A tryptophan on a helix, flanked by nonpolar side chains and ringed by charged ones, sits at the center of this binding site on phosphoglucosamine mutase from Methanobacteriaceae. The binder is a nanobody, and both chains are numbered sequentially as shown, without an antibody numbering scheme.

Target sequence, possibly a single domain of the enzyme: MEIISKEKKPLSILIEELPSYQSQKRKVECPDNRKEEIMEKIAEATCEFEVDTKDGVKIFTEEGWVIIRPSGTEPIFRCFAEAKNEEDAKKMAEWGISLVLEQLKS

Starting nanobody: QVQLQESGGGLVQPGGSLRLSCAASGSILLFPELGWYRQAPGKQRELVAAIESLGNTNYADSVKGRFTISRDNAKNTVYLQMNSLKPEDTAVYYCTADSIPRGRTYWGQGTQVTVSS

Folding the sequences together gives this model.
């Protein structure tokens, strides 16, 4: 089918037409014995937003999403964010880790 | 929903200082960006200063070195320290809180700053 091969756009063009999501990661040290308490406080503080709490707190945003979760293997919290551009992903990841940092002050 | 209430405006002589405060009715930790805008008569609203979650700040060129934005998360308060005030700084100043999760900006009612001899 010649039409399929001729209309088969270069993969680079098809990739460029898809949304290009950017990701950002942050981590902060957290004693293992503080992880559950901090996770509860973050869930309470963010309960007014659209969230999923199954495996940490995942907050859905207009620009993408951010997830905050304790590590199962290291004494840290992790924060991952994805957004349409790198600046928003960075802002969201920094915001997510700032919620952990605030709880660590107490 | 957050309500923002500015205070600290007033009449001040050129070269003087004022400190604006913005009290939030809820936790300011929920806002990735907090800021101050101003609007002079007959002009469009303009950004004066912004502060992000980890403390990074951004200032309008016209106020750099004279104004300082800060935040006190425990008090749910944002501040704007204004030094070396000029007549051109005369405006209504608005506190803002940007909620990325909700895709909206919350605004205070404004406080008047007048710099005049």
């Amino acid at each position: 089918m010649e039409i399929i091969s001729k209309e088969k756009k270069p993969l680079s063009i098809l990739i460029e037409e898809l949304p290009s999501y950017q990701s950002q990661k942050r981590k902060v040290e957290c004693p293992d014995n503080r992880k559950e308490e901090i996770m509860e406080k973050i869930a309470e503080a963010t309960c007014e937003f659209e969230v999923d709490t199954k495996d940490g707190v995942k907050i859905f945003t207009e620009e993408g999403w951010v997830i905050i979760r304790p590590s199962g293997t290291e004494p840290i919290f992790r924060c991952f964010a994805e957004a349409k551009n790198e600046e928003d992903a960075k802002k969201m990841a920094e915001w997510g880790i700032s919620l952990v940092l605030e709880q660590l002050k107490s | 929903q957050v309500q923002l209430q500015e205070s600290g405006g007033g009449l001040v002589q050129p070269g003087g200082s004022l400190r604006l405060s913005c009290a939030a009715s809820g936790s300011i930790l929920l806002f990735p960006e907090l800021g101050w805008y101003r609007q002079a008569p007959g002009k469009q609203r303009e950004l004066v200063a912004a502060i992000e979650s980890l403390g990074n700040t951004n200032y309008a060129d016209s106020v750099k070195g004279r104004f300082t934005i800060s935040r006190d998360n425990a008090k749910n308060t944002v501040y704007l320290q204004m030094n070396s005030l000029k007549p051109e700084d005369t405006a209504v100043y608005y506190c803002t809180a940007d909620s990325i999760p909700r895709g909206r900006t919350y605004w205070g009612q404004g406080t008047q700053v007048t710099v005049s001899s």

Every structure and every shift in binding here comes from computation, not experiment. At the start, all three binder loops, CDR1, CDR2 and CDR3, touch that tryptophan, the target's Trp95. Each round mutates the running best, which is initially the starting nanobody.

Would L30D+E33G+S53G compromise the binder's hold? Its Leu30 rests on the target's Ala45 and Phe49, its Glu33 forms a salt bridge with target Lys91, and its Ser53 lies against target Trp95.

Yes, the predicted hold is far weaker, with no reliable pose, and the start is kept. A charge beside nonpolar residues is a plausible cause, but the three effects cannot be separated.

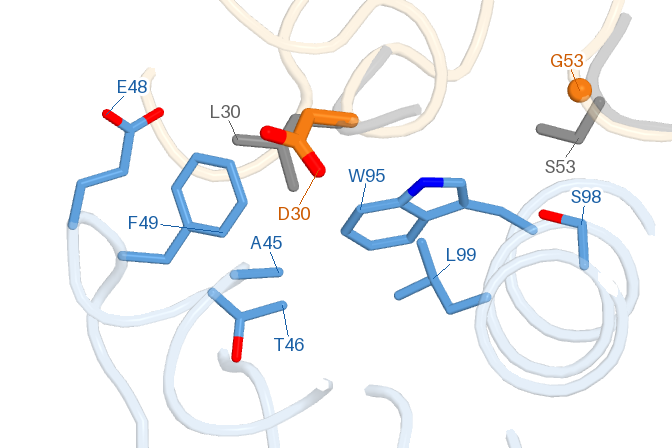
L30D and S53G laid onto the earlier pose near target Ala45, Phe49 and Trp95, with old side chains gray, new ones orange and target residues blue. Here and below, any dashes link polar atoms that lie close in one sampled model; the text follows the consensus of the predictions, so the two can differ.

Does L30V hurt or help binding, given that the leucine sits against the target's Ala45 and Phe49?

It is predicted to hurt and is dropped. No convincing pose emerges. Valine is still nonpolar but is shorter and branches closer to the backbone, so leucine's reach or shape probably matters.

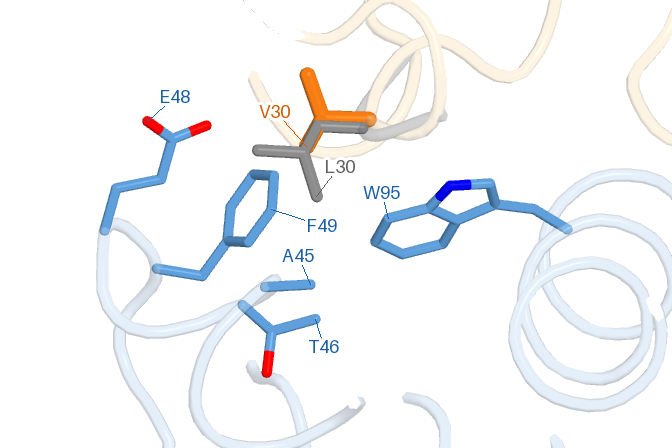
L30V beside target Ala45, Glu48 and Phe49.

The binder's Phe31, in CDR1, only grazes the target's Trp95. Could you say whether F31P is likely to hurt the interaction?

Yes, the predicted damage is large, and Phe31 stays. The variant cannot be placed reliably. So faint a contact hardly explains this, but the ring may support the loop's shape, which proline could distort further.

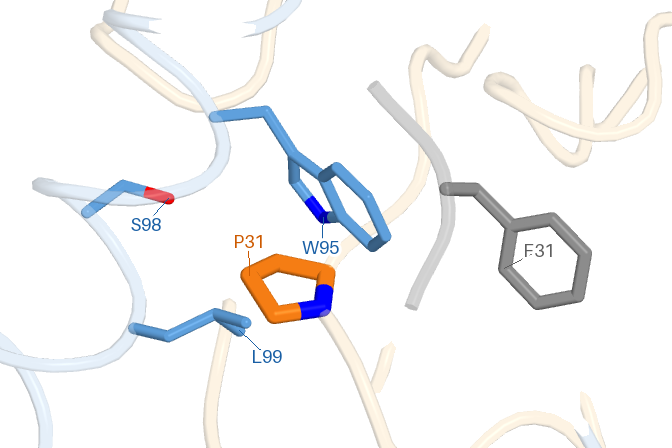
F31P laid onto the earlier pose near target Trp95, Ser98 and Leu99.

The binder's Leu29 leans on the target's Glu102 and makes a backbone hydrogen bond to Trp95. What is the net effect of L29F?

A net gain in predicted binding, making this the running best. Phe29 lies against target Ala45, Leu99 and Glu102, and the hydrogen bond to Trp95 passes to binder Leu30. Binder Pro32 and Glu33 lose their contacts with target Lys91, a cost that the ring's broader packing seems to outweigh.

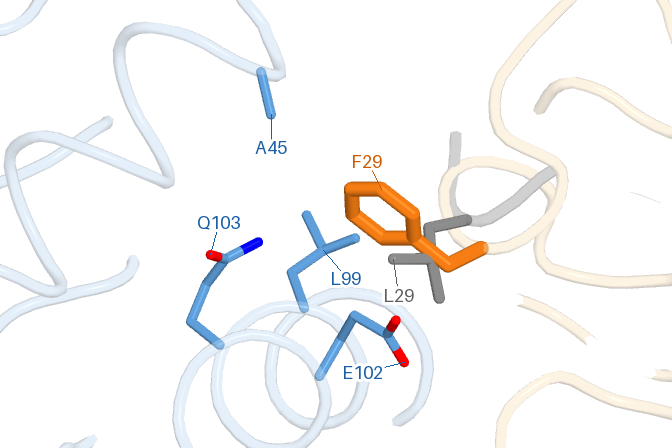
L29F among target Ala45, Leu99 and Glu102.

Does I100A compromise recognition, when this CDR3 isoleucine nestles against the target's Thr61, Lys91 and Met92?

No, predicted recognition is about the same, and the running best keeps Ile100. Ala100 touches target Trp95 instead. Binder Leu30 gains target Phe49 and binder Ser53 gains Trp95, while binder Arg102 loses its hydrogen bond to the backbone of target Glu48. These shifts may roughly cancel.

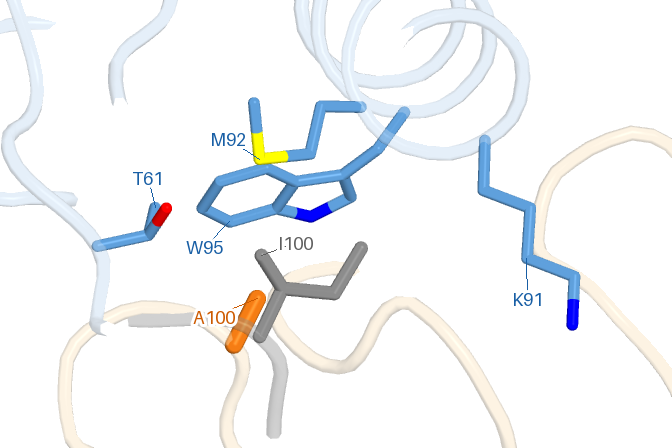
I100A near target Thr61, Lys91, Met92 and Trp95.

The binder's Leu30 now touches target Ala45 and bonds through its backbone to Trp95. Its Glu33 has no steady partner, and its Ser53 skims target Glu94, Trp95 and Ser98. Would L30E+E33S+S53D loosen the hold?

Yes, the computed hold is much weaker, and the set is discarded. No dependable pose is found. New carboxylates near the target's Glu48 and Glu94 could be repelled, though no single mutation can be blamed.

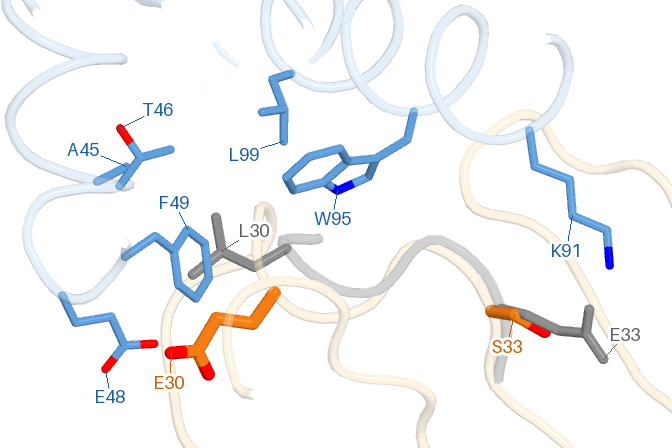
L30E and E33S laid onto the earlier pose near target Glu48, Phe49, Lys91 and Trp95.

In CDR3, Pro101 sits against the target's Phe49, Ile59 and Trp95. Does P101V hurt or help?

It helps predicted binding and is carried forward. Val101 keeps Phe49 and Trp95 and forms a backbone-to-backbone hydrogen bond with target Glu62. Valine has the amide hydrogen that proline lacks, which may explain the gain. Elsewhere, binder Phe29 bonds to Trp95, binder Leu30 trades target Ala45 for Phe49, and binder Pro32 regains target Lys91. Binder Ile100 leaves target Thr61, and binder Arg102 loses its bond to target Glu48.

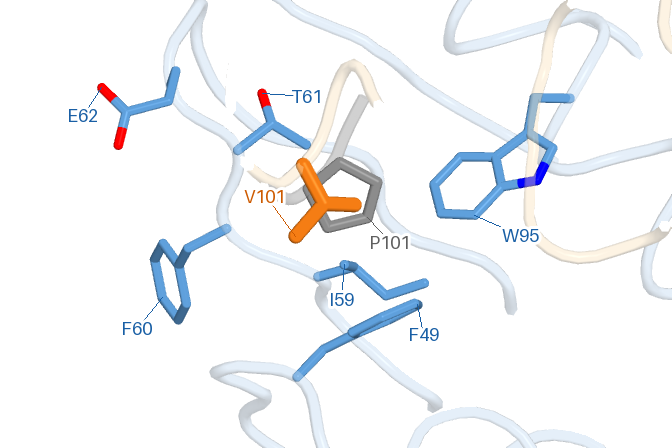
P101V beside target Phe49, Ile59, Glu62 and Trp95.

The binder's Arg102 now only brushes the target's Glu48 and Glu62. Is R102P likely to hurt the interaction?

Yes, the modelled interaction weakens, so arginine stays. Pro102 grazes Glu62. Binder Leu54 gains target Ile97, but CDR1 loses the Phe29 bond to target Trp95 and the Leu30 contact with target Phe49. Proline may strain CDR3, and it removes a positive charge from an acidic neighborhood.

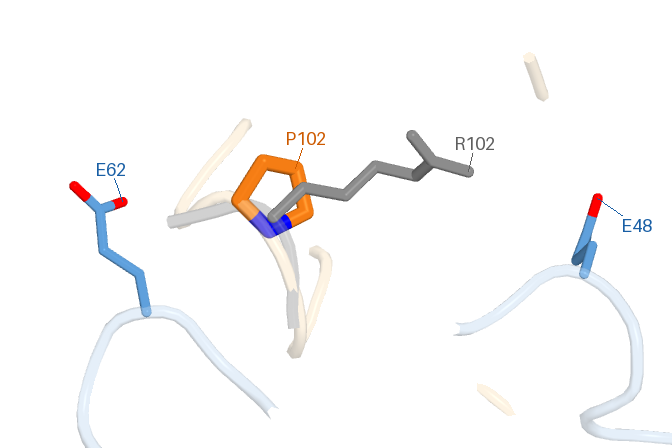
R102P near target Glu48 and Glu62.

The binder's Phe29 covers the target's Ala45, Leu99 and Glu102, with a backbone hydrogen bond to Trp95. What is the net effect of F29W?

A net loss in predicted binding, so Phe29 remains. Trp29 covers the same residues but loses the hydrogen bond, and binder Leu30 slips off target Phe49. The larger ring probably nudges the loop out of place.

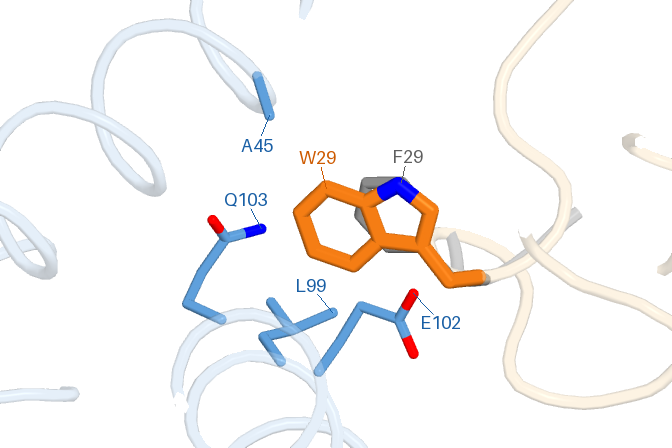
F29W among target Ala45, Leu99 and Glu102.

Does S53F compromise recognition, given that this CDR2 serine lies against the target's Trp95?

Yes, predicted recognition is severely compromised, and the mutation is rejected. The variant has no trustworthy pose. A phenyl ring probably cannot fit where serine approaches the helix so closely.

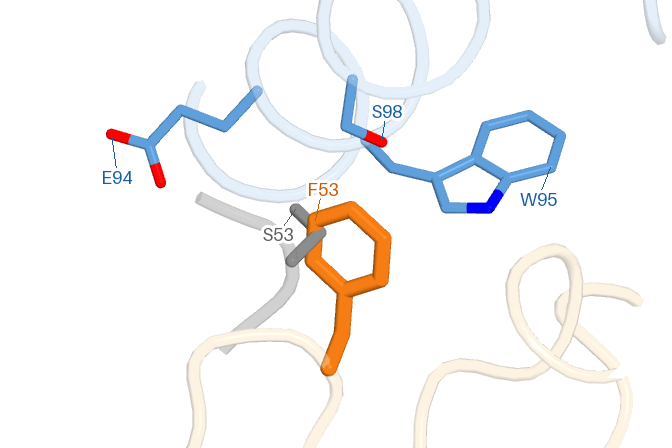
S53F beside target Glu94, Trp95 and Ser98.

Would F31L compromise the hold, when the phenylalanine makes only glancing contact with the target's Trp95?

Yes, the hold is expected to weaken, and Phe31 is retained. Leu31 grazes Trp95 too. Binder Val101 gains target Thr61 but loses its bond to Glu62, and binder Phe29 loses its bond to Trp95. These indirect changes again suggest that the ring helps position the loops.

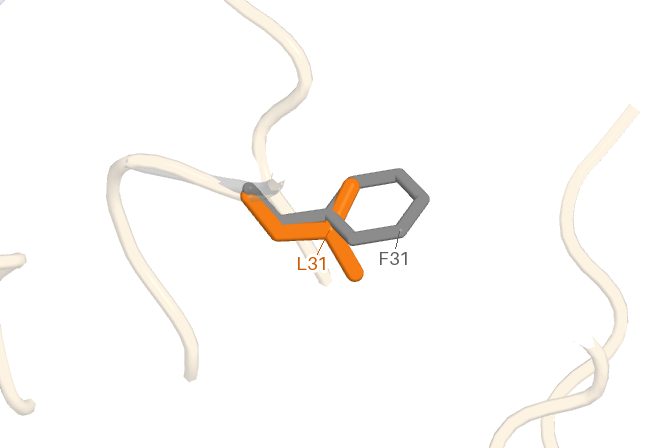
F31L, with no target residue close enough to be drawn.

The binder's Pro32 rests on the target's Lys91 and Trp95. Does P32N hurt or help binding?

It is predicted to help and joins the running best. Asn32 keeps only Trp95, but binder Val101 reaches target Ile59, while binder Arg102 forms a salt bridge with target Glu48 and settles on Phe49. The benefit seems indirect: a less rigid CDR1 may let CDR3 seat better.

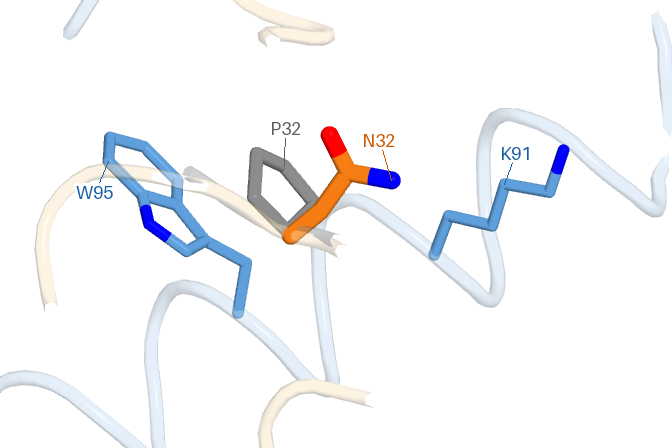
P32N beside target Lys91 and Trp95.

The binder's Gly103 lightly touches the target's Glu62. Could you say whether G103R is likely to hurt the interaction?

No, the computed interaction stays about the same, and the running best is unchanged. Arg103 forms salt bridges with target Glu63 and Asp88, but binder Val101 loses its backbone bond to Glu62. Exposed salt bridges compete with water and may only offset that loss.

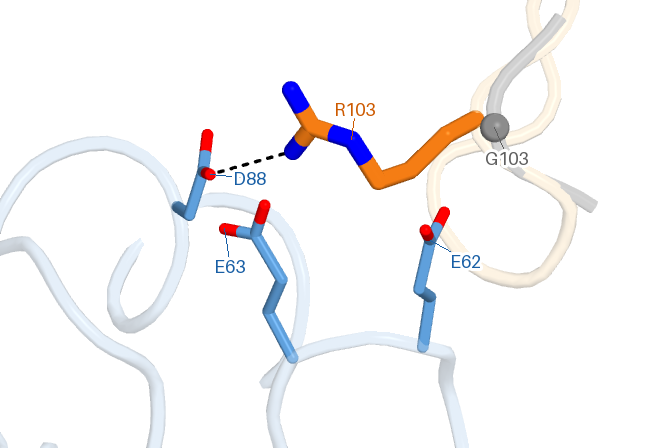
G103R near target Glu62, Glu63 and Asp88.

What is the net effect of F31I+S53V+I100M? The binder's Phe31 skims target Trp95, its Ser53 presses against the same residue, and its Ile100 contacts target Asp88, Lys91 and Met92.

A large net loss in predicted binding, and none of the mutations is kept. There is no reliable pose. Earlier single mutations make positions 31 and 53 the likelier culprits, but this round isolates neither.

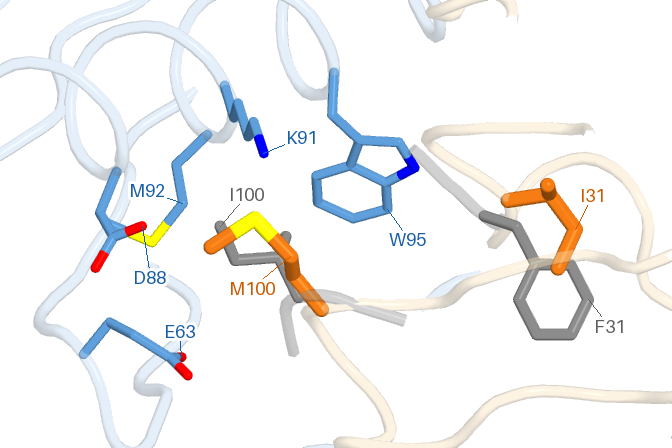
I100M and F31I with target Asp88, Lys91, Met92 and Trp95.

Does N56T compromise recognition, given that this CDR2 asparagine has no lasting contact with the target?

No, predicted recognition is essentially unaffected, and Asn56 stays. Thr56 finds no partner either, although binder Ile100 loses target Asp88. The position probably lies outside the working interface.

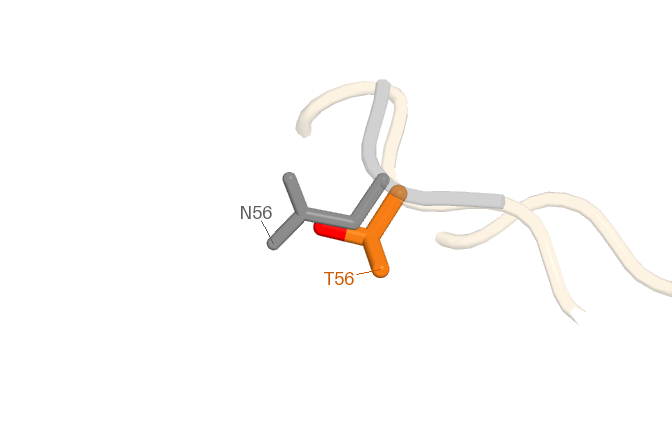
N56T, with no target residue near enough to show.

The binder's Val101 fits against the target's Phe49, Ile59 and Trp95 and bonds to the backbone of Glu62. Would V101W compromise the hold?

Yes, the predicted hold is far weaker, so valine remains. Trp101 keeps those packing partners and adds target Phe60, Thr61, Trp65, Val66 and Met92, but the Glu62 bond disappears. Target Trp95 also loses its bond to binder Phe29 and its packing with binder Ser53. The bulky ring may wedge in at the expense of the other loops.

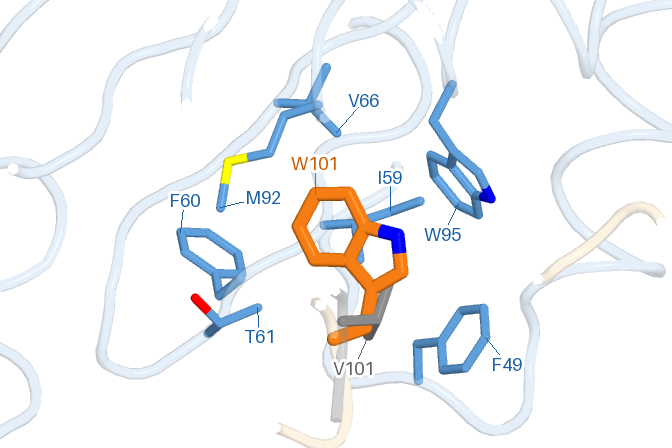
V101W among target Phe49, Ile59, Val66, Met92 and Trp95.

Does F29I+G103R+R104K hurt or help? The binder's Phe29 lies on target Ala45, Leu99 and Glu102 and bonds to Trp95, its Gly103 brushes target Glu62, and its Arg104 has no steady partner.

The set helps predicted binding and becomes the running best. Ile29 keeps all those contacts except Ala45, Arg103 forms a salt bridge with target Asp88, and Lys104 stays unpaired. Binder Leu30 gains target Glu48 but loses its bond to Trp95, binder Leu54 gains target Ile97, and binder Val101 loses its bond to target Glu62. G103R alone changes little, so the gain presumably needs another of the mutations or their combination.

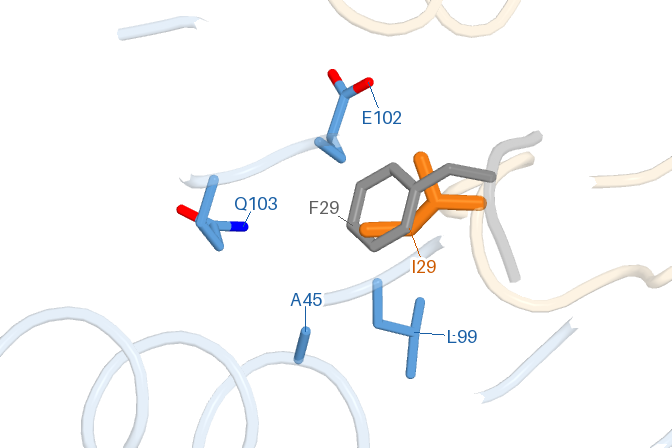
F29I near target Ala45, Leu99 and Glu102.

The binder's Leu30 meets target Glu48 and Phe49, its Asn32 meets target Trp95, and its Leu54 lies along target Glu94, Ile97 and Ser98. Is L30V+N32A+L54F likely to hurt the interaction?

Yes, the modelled interaction suffers badly, and the set is dropped. No credible pose remains. L30V is unfavorable alone in an earlier design and may contribute, while the roles of the other two are unresolved.

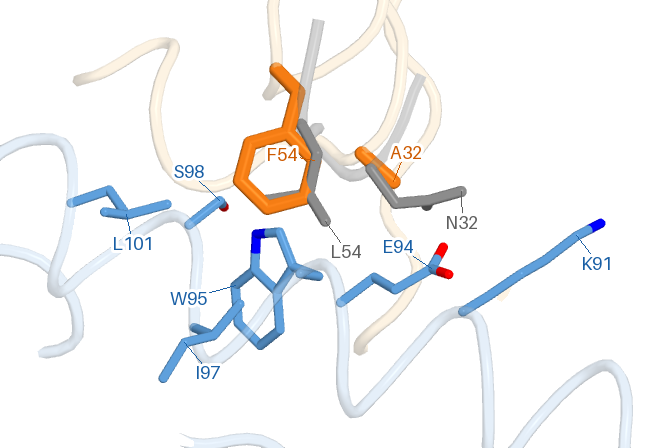
L54F and N32A near target Glu94, Trp95, Ile97 and Ser98.

The binder's Ile100 sits against the target's Asp88, Lys91 and Met92. What is the net effect of I100Y?

A net loss in predicted binding, so isoleucine stays. Tyr100 keeps Asp88 and Met92 but not Lys91. Binder Arg103 adds a salt bridge to target Glu63, while binder Leu54 loses target Ile97. Since alanine is tolerated here, excess bulk is the likelier problem.

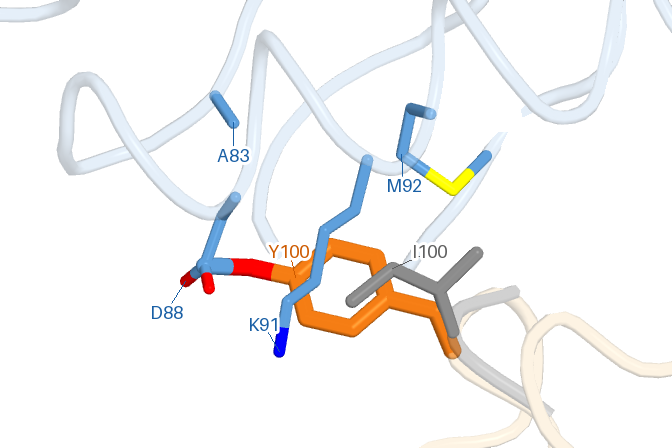
I100Y near target Asp88, Lys91 and Met92.

The overall best carries L29I+P32N+P101V+G103R+R104K. It is predicted to bind far better than the start, and its interface is modelled with confidence.

Final nanobody: QVQLQESGGGLVQPGGSLRLSCAASGSIILFNELGWYRQAPGKQRELVAAIESLGNTNYADSVKGRFTISRDNAKNTVYLQMNSLKPEDTAVYYCTADSIVRRKTYWGQGTQVTVSS

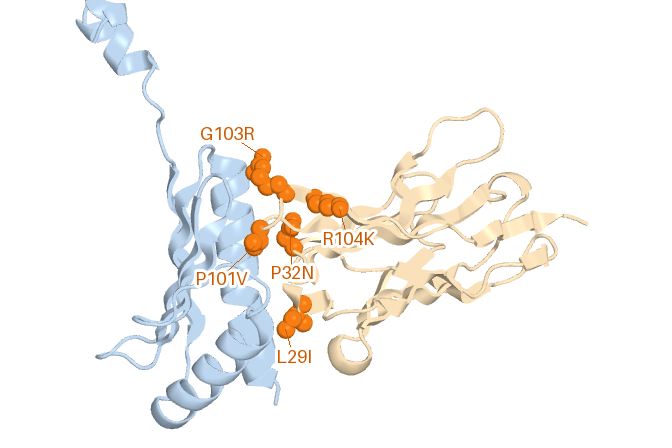
The whole final complex, with the target pale blue, the binder pale orange and side chains that differ from the start as orange spheres.

The predictions favor a binder that surrounds the target's Trp95 with small or medium side chains. In CDR1, they favor isoleucine or phenylalanine at 29 against target Leu99 and Glu102, leucine at 30 against target Phe49, phenylalanine at 31 as a probable loop support, and asparagine over proline at 32. In CDR2, the best design keeps a small serine at 53 against Trp95 and leucine at 54 along the same helix, while framework Asn73 hydrogen-bonds to target Glu102.

In CDR3, the predictions favor valine at 101 in the nonpolar patch formed by target Phe49, Ile59 and Trp95. Arginines at 102 and 103 pair with the target's acidic rim at Glu48 and Asp88, although Arg103 alone brings no clear gain. Binder position 100 accepts isoleucine or alanine.

They disfavor tryptophan at binder positions 29 and 101, phenylalanine at 53, tyrosine at 100, valine at 30, leucine at 31 and proline at 31 or 102. Acidic residues at 30 and 53 are also suspect, though they appear only in combinations. Added contacts at one position do not ensure better predicted binding, especially when the other loops lose theirs with Trp95.